Interviewer: This site mixes aromatic rings, which favor burial, with charged and polar groups that need water or a partner. A binder has to cover the first without stranding the second. The target is a putative alphaproteobacterial protein distantly similar to the heme-degrading oxygenase IsdG, and the binder is a 72-residue helical miniprotein.

The target sequence is: MSKFIAMNRFKVQKGSEKDFEHVWLSRETHLHELPGFVEFHLLKGPEREDHVLYSSHTVWRSKEDFEAWTKSEQFRKAHARAGSGDVKPLYVGHPEFEGFTVLMEQTNDGTSKTPVAAE

The starting design is: SIDPWDLLEKLLEDNDFESFDDFMAAYRKVARRQGVFDDDDALEKFLSKYYDYFQFIYNLHQFLRREKKAKQ

How do they meet?

Designer: Mostly through the binder's third helix. All structures and outcomes here are computed predictions, untested by experiment. Mutations are always in the binder, and each design is compared with the best so far, the reference.

Interviewer: Binder F63 lies against target F97 and G99. What does F63→W do?

Designer: Predicted binding is about the same, so F63 stays. Tryptophan also reaches target F4 and E98, but binder E67 loses its salt bridge to target K63, perhaps cancelling the gain.

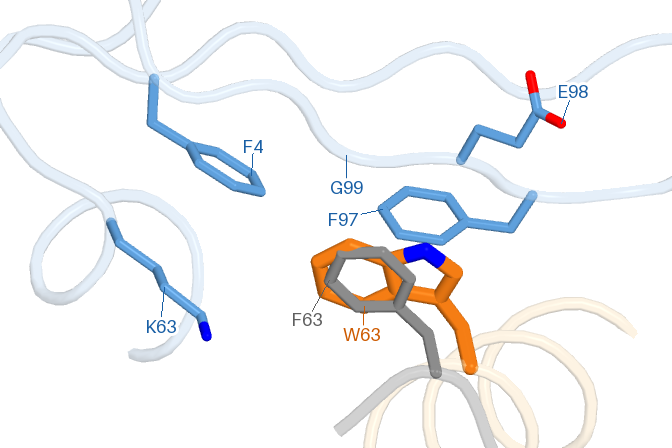
F63→W near target F4, K63 and F97, with the old side chain gray, the new one orange and target residues blue. Only one of the repeated predictions is pictured each time, with dashes for its possible hydrogen bonds; a bond that most other predictions lack is treated as absent in the text.

Interviewer: And S48→L, where the third-helix serine has no steady target contact?

Designer: Expected binding hardly changes, and serine remains. Leucine meets target V87, apparently too peripheral a contact to matter.

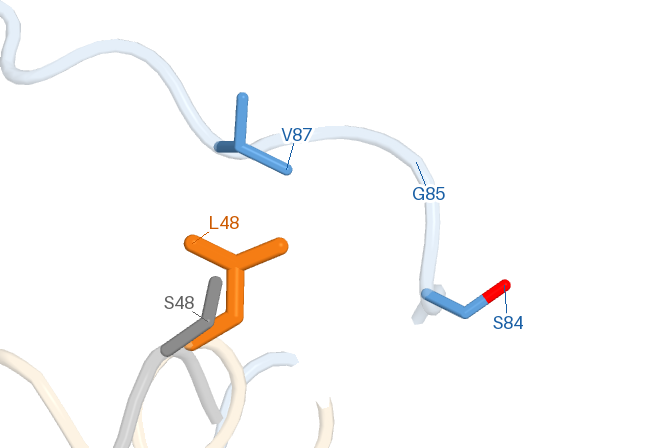
S48→L beside target S84, G85 and V87.

Interviewer: Binder Y53 rests against target F75, R76 and H79, while binder I57 grazes target T70 and F75. What about Y53→R with I57→V?

Designer: That design is expected to be a weaker binder and is dropped. Its placement on the target is too uncertain to describe contacts. Losing hydrophobic surface beside target F75 may hurt, but neither mutation can be singled out.

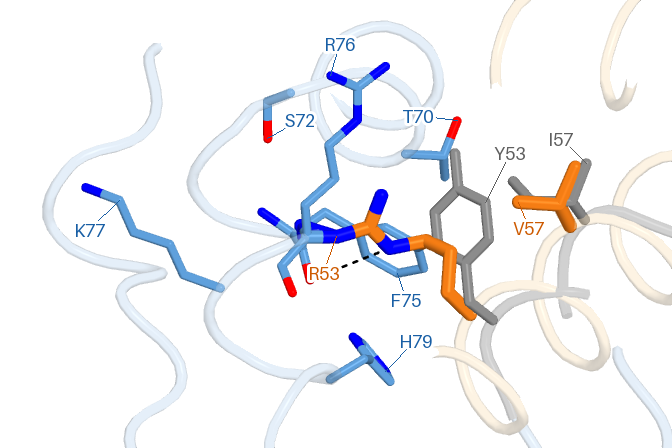
Y53→R and I57→V near target T70, F75, R76 and H79.

Interviewer: Binder N59 hydrogen-bonds to the backbone of target P95. What happens with N59→G?

Designer: A stronger binder is expected, and it becomes the reference. Glycine only brushes target F97, but binder D52 gains a salt bridge to target R27, and binder I57 and Y58 meet target F75 and H94, respectively. Removing the side chain may let the helix settle closer, outweighing the lost hydrogen bond and glycine's usual cost in a helix.

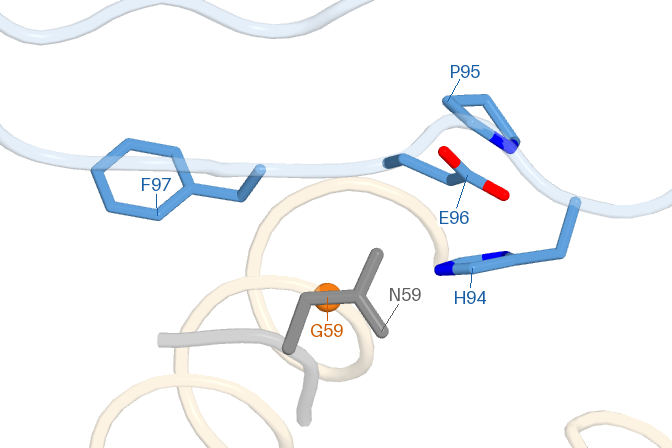
N59→G opposite target H94, P95 and F97.

Interviewer: Binder W5, in the first helix, contacts target R76, and binder F63 now covers target F97, E98 and G99. How do W5→Y and F63→D fare together?

Designer: They are expected to give a far weaker binder, so neither is kept. Tyrosine still meets target R76, but aspartate retains only target F97, and binder Y58 leaves target H94. Replacing a ring with a negative charge near target E98 is a plausible cause, though the two mutations aren't separated.

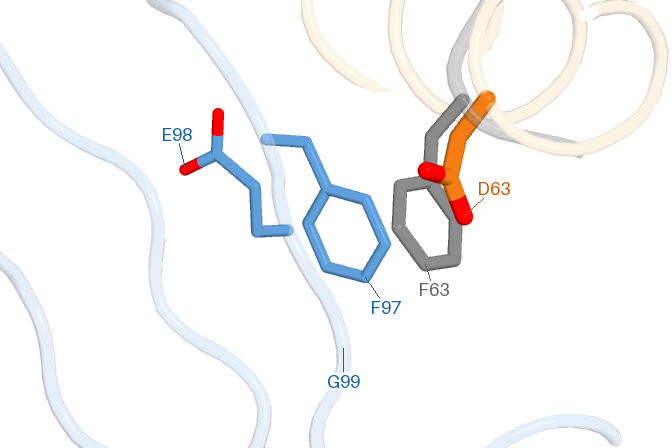
F63→D beside target F97, E98 and G99.

Interviewer: Binder L64 skims target K63 and E67. What about L64→W?

Designer: The prediction is a weaker binder, so leucine stays. Tryptophan leans on target E67, and an acidic side chain probably offers little reward for so much hydrophobic bulk.

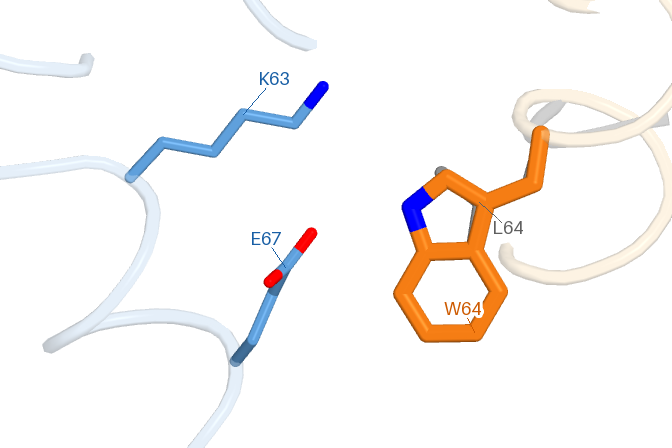
L64→W near target K63 and E67.

Interviewer: Binder L60 sits among target F66, T70 and F97. What does L60→R do?

Designer: It is expected to be a much weaker binder and is discarded. Arginine keeps target F66 and T70 but loses F97, while binder Y58 loses target H94. Burying a charge in this largely nonpolar spot is likely costly.

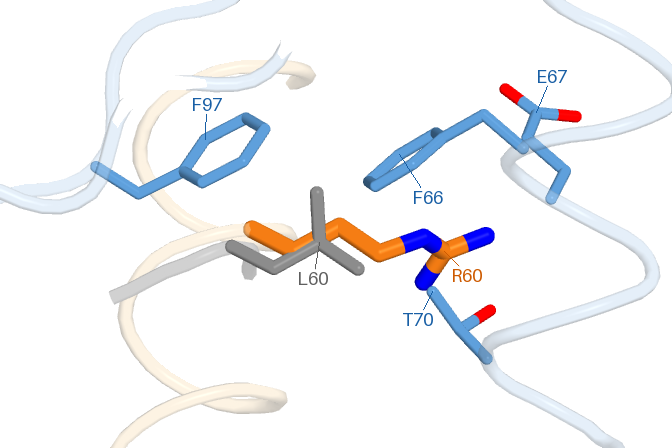
L60→R among target F66, T70 and F97.

Interviewer: And Y51→I, where the tyrosine touches target V87?

Designer: Binding is expected to be similar, and the reference stands. Isoleucine contacts target R81 instead, seemingly an even trade at the edge of the site.

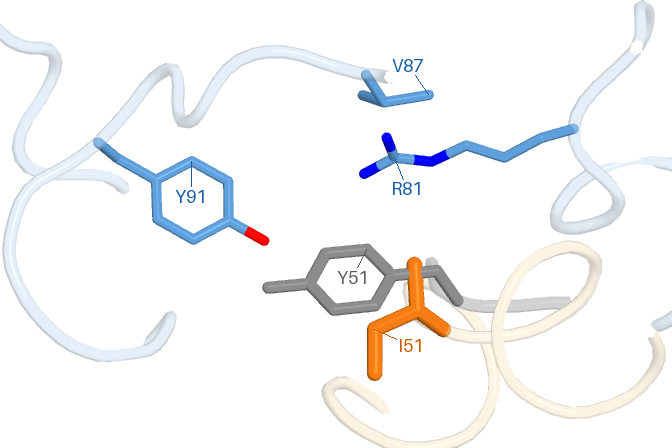
Y51→I near target R81, V87 and Y91.

Interviewer: Binder F20, in the second helix, just reaches target H94, and binder Y53 contacts target F75, R76 and H79. What about F20→M with Y53→F?

Designer: This pair is expected to make a stronger binder, and both enter the reference. Methionine still only grazes target H94. Phenylalanine keeps target F75 and R76 but releases H79, and binder Q55 slips off target H94. These contacts don't explain the gain, and neither mutation can take the credit alone.

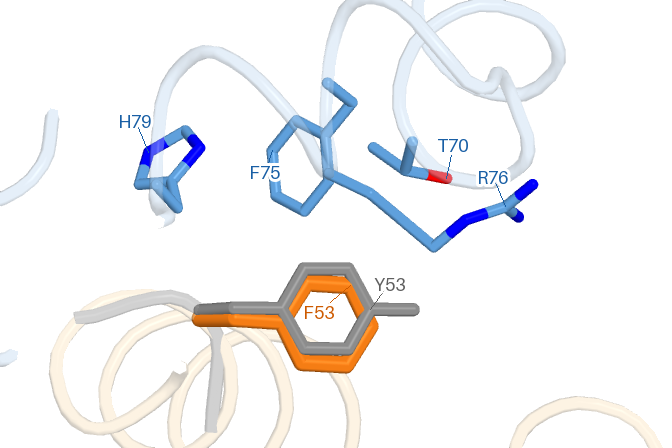
Y53→F beside target F75, R76 and H79.

Interviewer: Binder F56 is surrounded by target N8, F66, W69, F75 and F97. How does F56→M fare?

Designer: A weaker binder is expected, so phenylalanine remains. Methionine touches target N8 and H79, giving up the old aromatic partners, and binder Y51 loses target P89. A flexible chain probably fills this pocket less well than a flat ring.

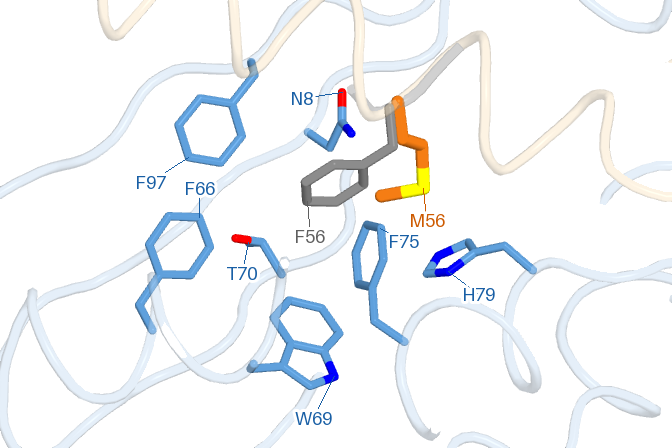
F56→M amid target N8, F66, W69, F75 and F97.

Interviewer: Binder Y50 lies against target A80. What follows from Y50→A?

Designer: The design is expected to be a far weaker binder and is set aside. Alanine merely brushes target G83. Binder K49 loses target A80, and target H79 trades binder D52 for binder F53 and F56. Binder F56 also loses target F66, while binder K71 approaches the like-charged target K63. The tyrosine may brace the whole helix in position.

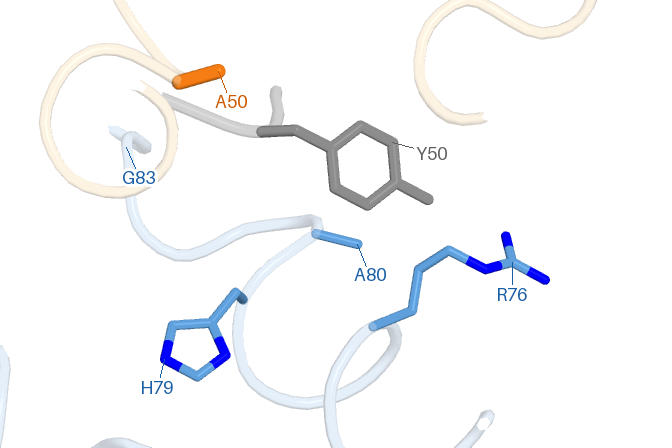
Y50→A near target H79, A80 and G83.

Interviewer: What about M20→N, where methionine has that light contact with target H94?

Designer: Predicted binding weakens, so methionine stays. Asparagine actually sits more firmly against target H94, binder S48 hydrogen-bonds to the target G85 backbone, and binder F53 meets target H79, though binder Y51 loses target P89. The contacts give no clear explanation; asparagine's low helix preference might contribute.

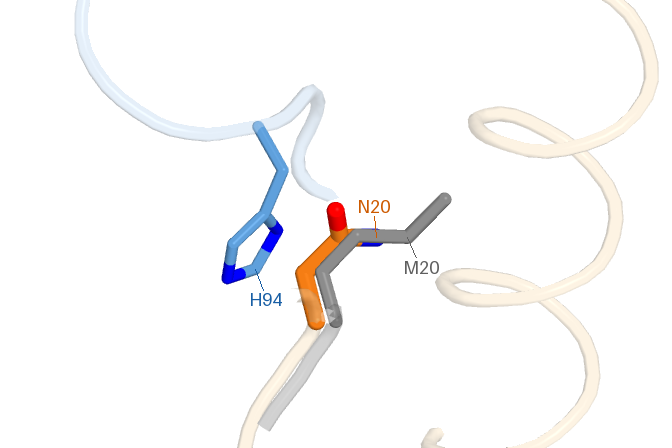
M20→N beside target H94.

Interviewer: Binder Q55 currently rests on target P95. What does Q55→E do?

Designer: It is expected to be a stronger binder and becomes the reference. Glutamate keeps target P95 and lies against target Y91 and H94, hydrogen-bonding to both. Binder M20 closes onto target H94 as binder Y58 leaves it, and binder Y51 loses target P89. The carboxylate likely suits these neighbors because both can donate hydrogen bonds.

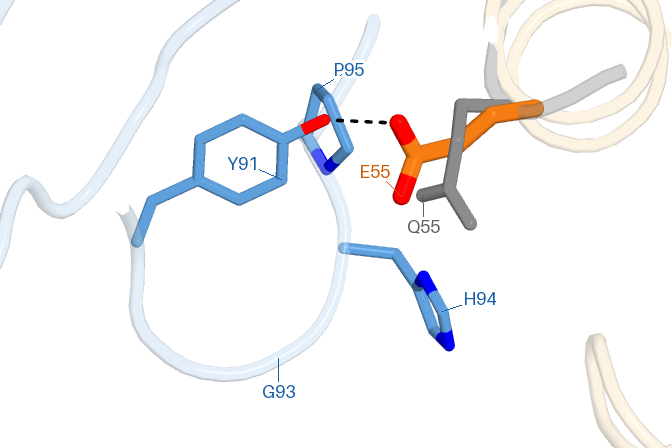
Q55→E beside target Y91, H94 and P95.

Interviewer: In this reference, binder F63 covers target F97, E98 and G99. How does F63→W fare here?

Designer: Again, no real change in binding is expected, and phenylalanine stays. Tryptophan adds target F4, while the salt bridge from binder E67 to target K63 disappears, suggesting the same trade as before.

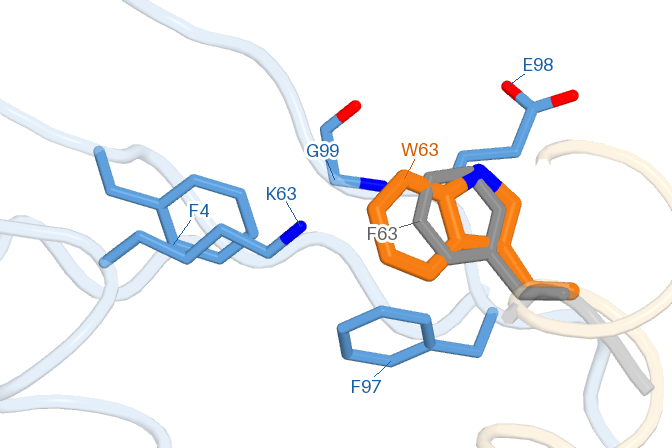
F63→W near target F4, K63, F97 and E98.

Interviewer: Binder S48 now grazes target R81. And S48→K?

Designer: Expected binding is level with the reference, which stands. Lysine also just skims target R81, and probably leaves its charge in water.

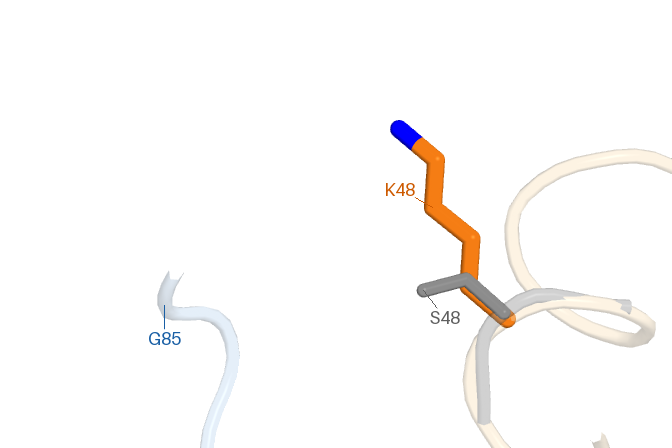
S48→K near target G85.

Interviewer: Binder E9, in the first helix, lightly touches target K71. What about E9→H?

Designer: That is expected to be a weaker binder, so glutamate remains. Histidine makes no lasting target contact. A loose attraction between opposite charges may have been lost.

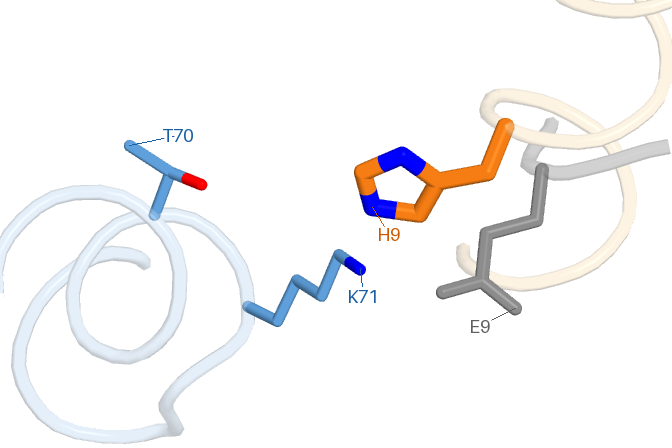
E9→H near target T70 and K71.

Interviewer: Its neighbor, binder L8, has no consistent contact with the target. What does L8→A do?

Designer: The prediction is a stronger binder, and alanine joins the reference. It has no steady target contact either, so the interface doesn't explain the result. An effect on how the binder's helices fit together is possible.

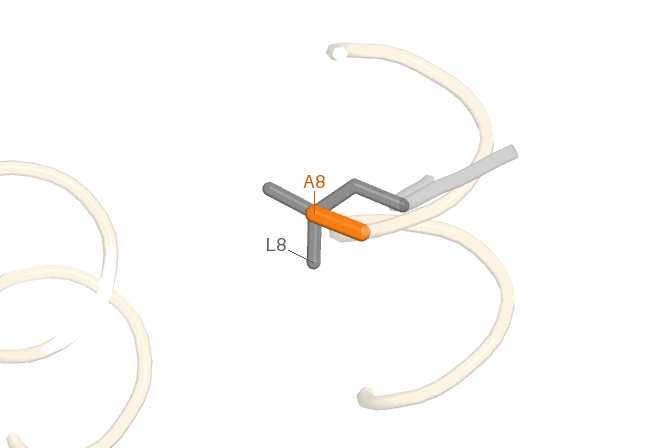
L8→A, with no target residue close enough to be drawn.

Interviewer: Binder F53 contacts target F75 and R76, and binder E55 engages target Y91, H94 and P95. What happens with F53→I plus E55→P?

Designer: A much weaker binder is expected, and both are dropped. Isoleucine scarcely reaches target H79, proline touches target H94 without the hydrogen bonds, and binder I57 loses target F75. Proline may distort the helix, but the missing ring could matter too.

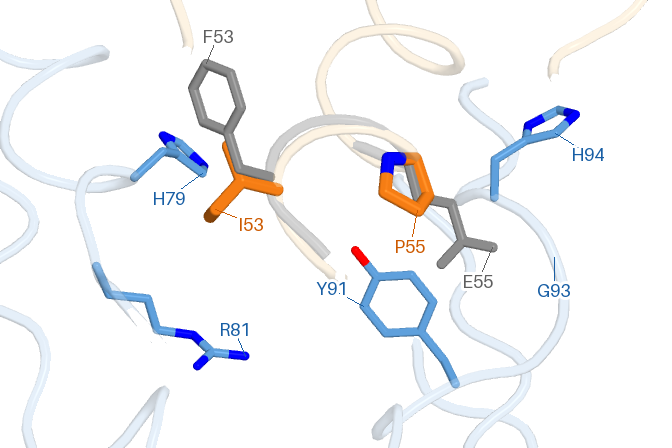
F53→I and E55→P near target H79, Y91 and H94, with the old binder laid onto the new pose.

Interviewer: And E55→W, replacing the glutamate that hydrogen-bonds to target Y91 and H94?

Designer: This design is expected to be a weaker binder, so glutamate stays. Tryptophan lies against target H94 and P95 with neither hydrogen bond, and binder M20 loses target H94. Binder S48 bonds to the target G85 backbone and binder Y51 meets target V87, but these apparently cannot replace the polar pairing.

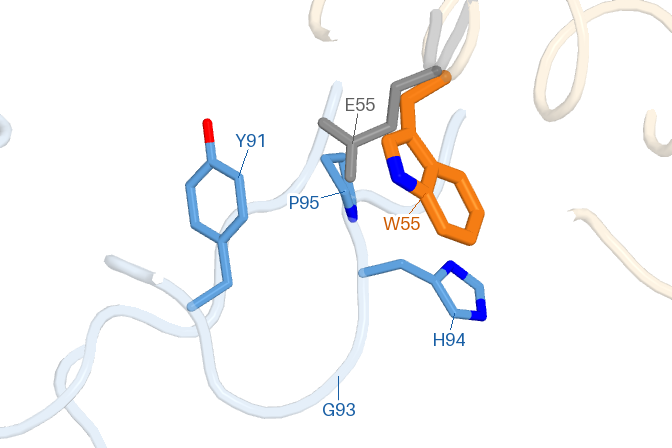
E55→W beside target Y91, H94 and P95.

Interviewer: Which design comes out best overall?

Designer: The one carrying L8→A, F20→M, Y53→F, Q55→E and N59→G. It is expected to be a far stronger binder than the start, and its interface is confidently predicted.

Its sequence is: SIDPWDLAEKLLEDNDFESMDDFMAAYRKVARRQGVFDDDDALEKFLSKYYDFFEFIYGLHQFLRREKKAKQ

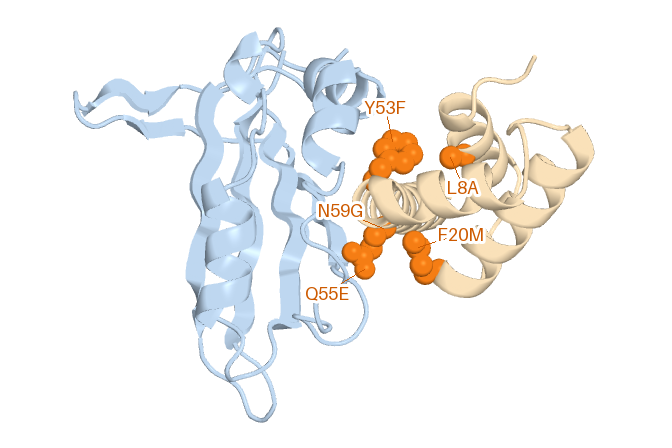
The final complex, with the target pale blue, the binder pale orange and side chains that differ from the start as orange spheres.

Interviewer: So what does this target want from a binder?

Designer: The predictions favor a helix with a hydrophobic face: a ring at binder position 56 in the target's aromatic pocket, leucine at 60 against target F66 and F97, and rings at binder 50, 53 and 63 over target A80, F75 and F97, respectively. Glycine is preferred to asparagine at binder 59, possibly because it leaves room.

Around that face, they favor matched polar groups: binder E55 with target Y91 and H94, binder D52 with target R27, and binder E67 with target K63. Alanine at binder 8, glutamate at 9 and methionine at 20 are also favored, for less certain reasons, while binder 48 and 51 tolerate the mutations tried. In the binder, the predictions argue against charge in the hydrophobic face, removing its rings, tryptophan at 55 or 64, and probably proline within the binding helix.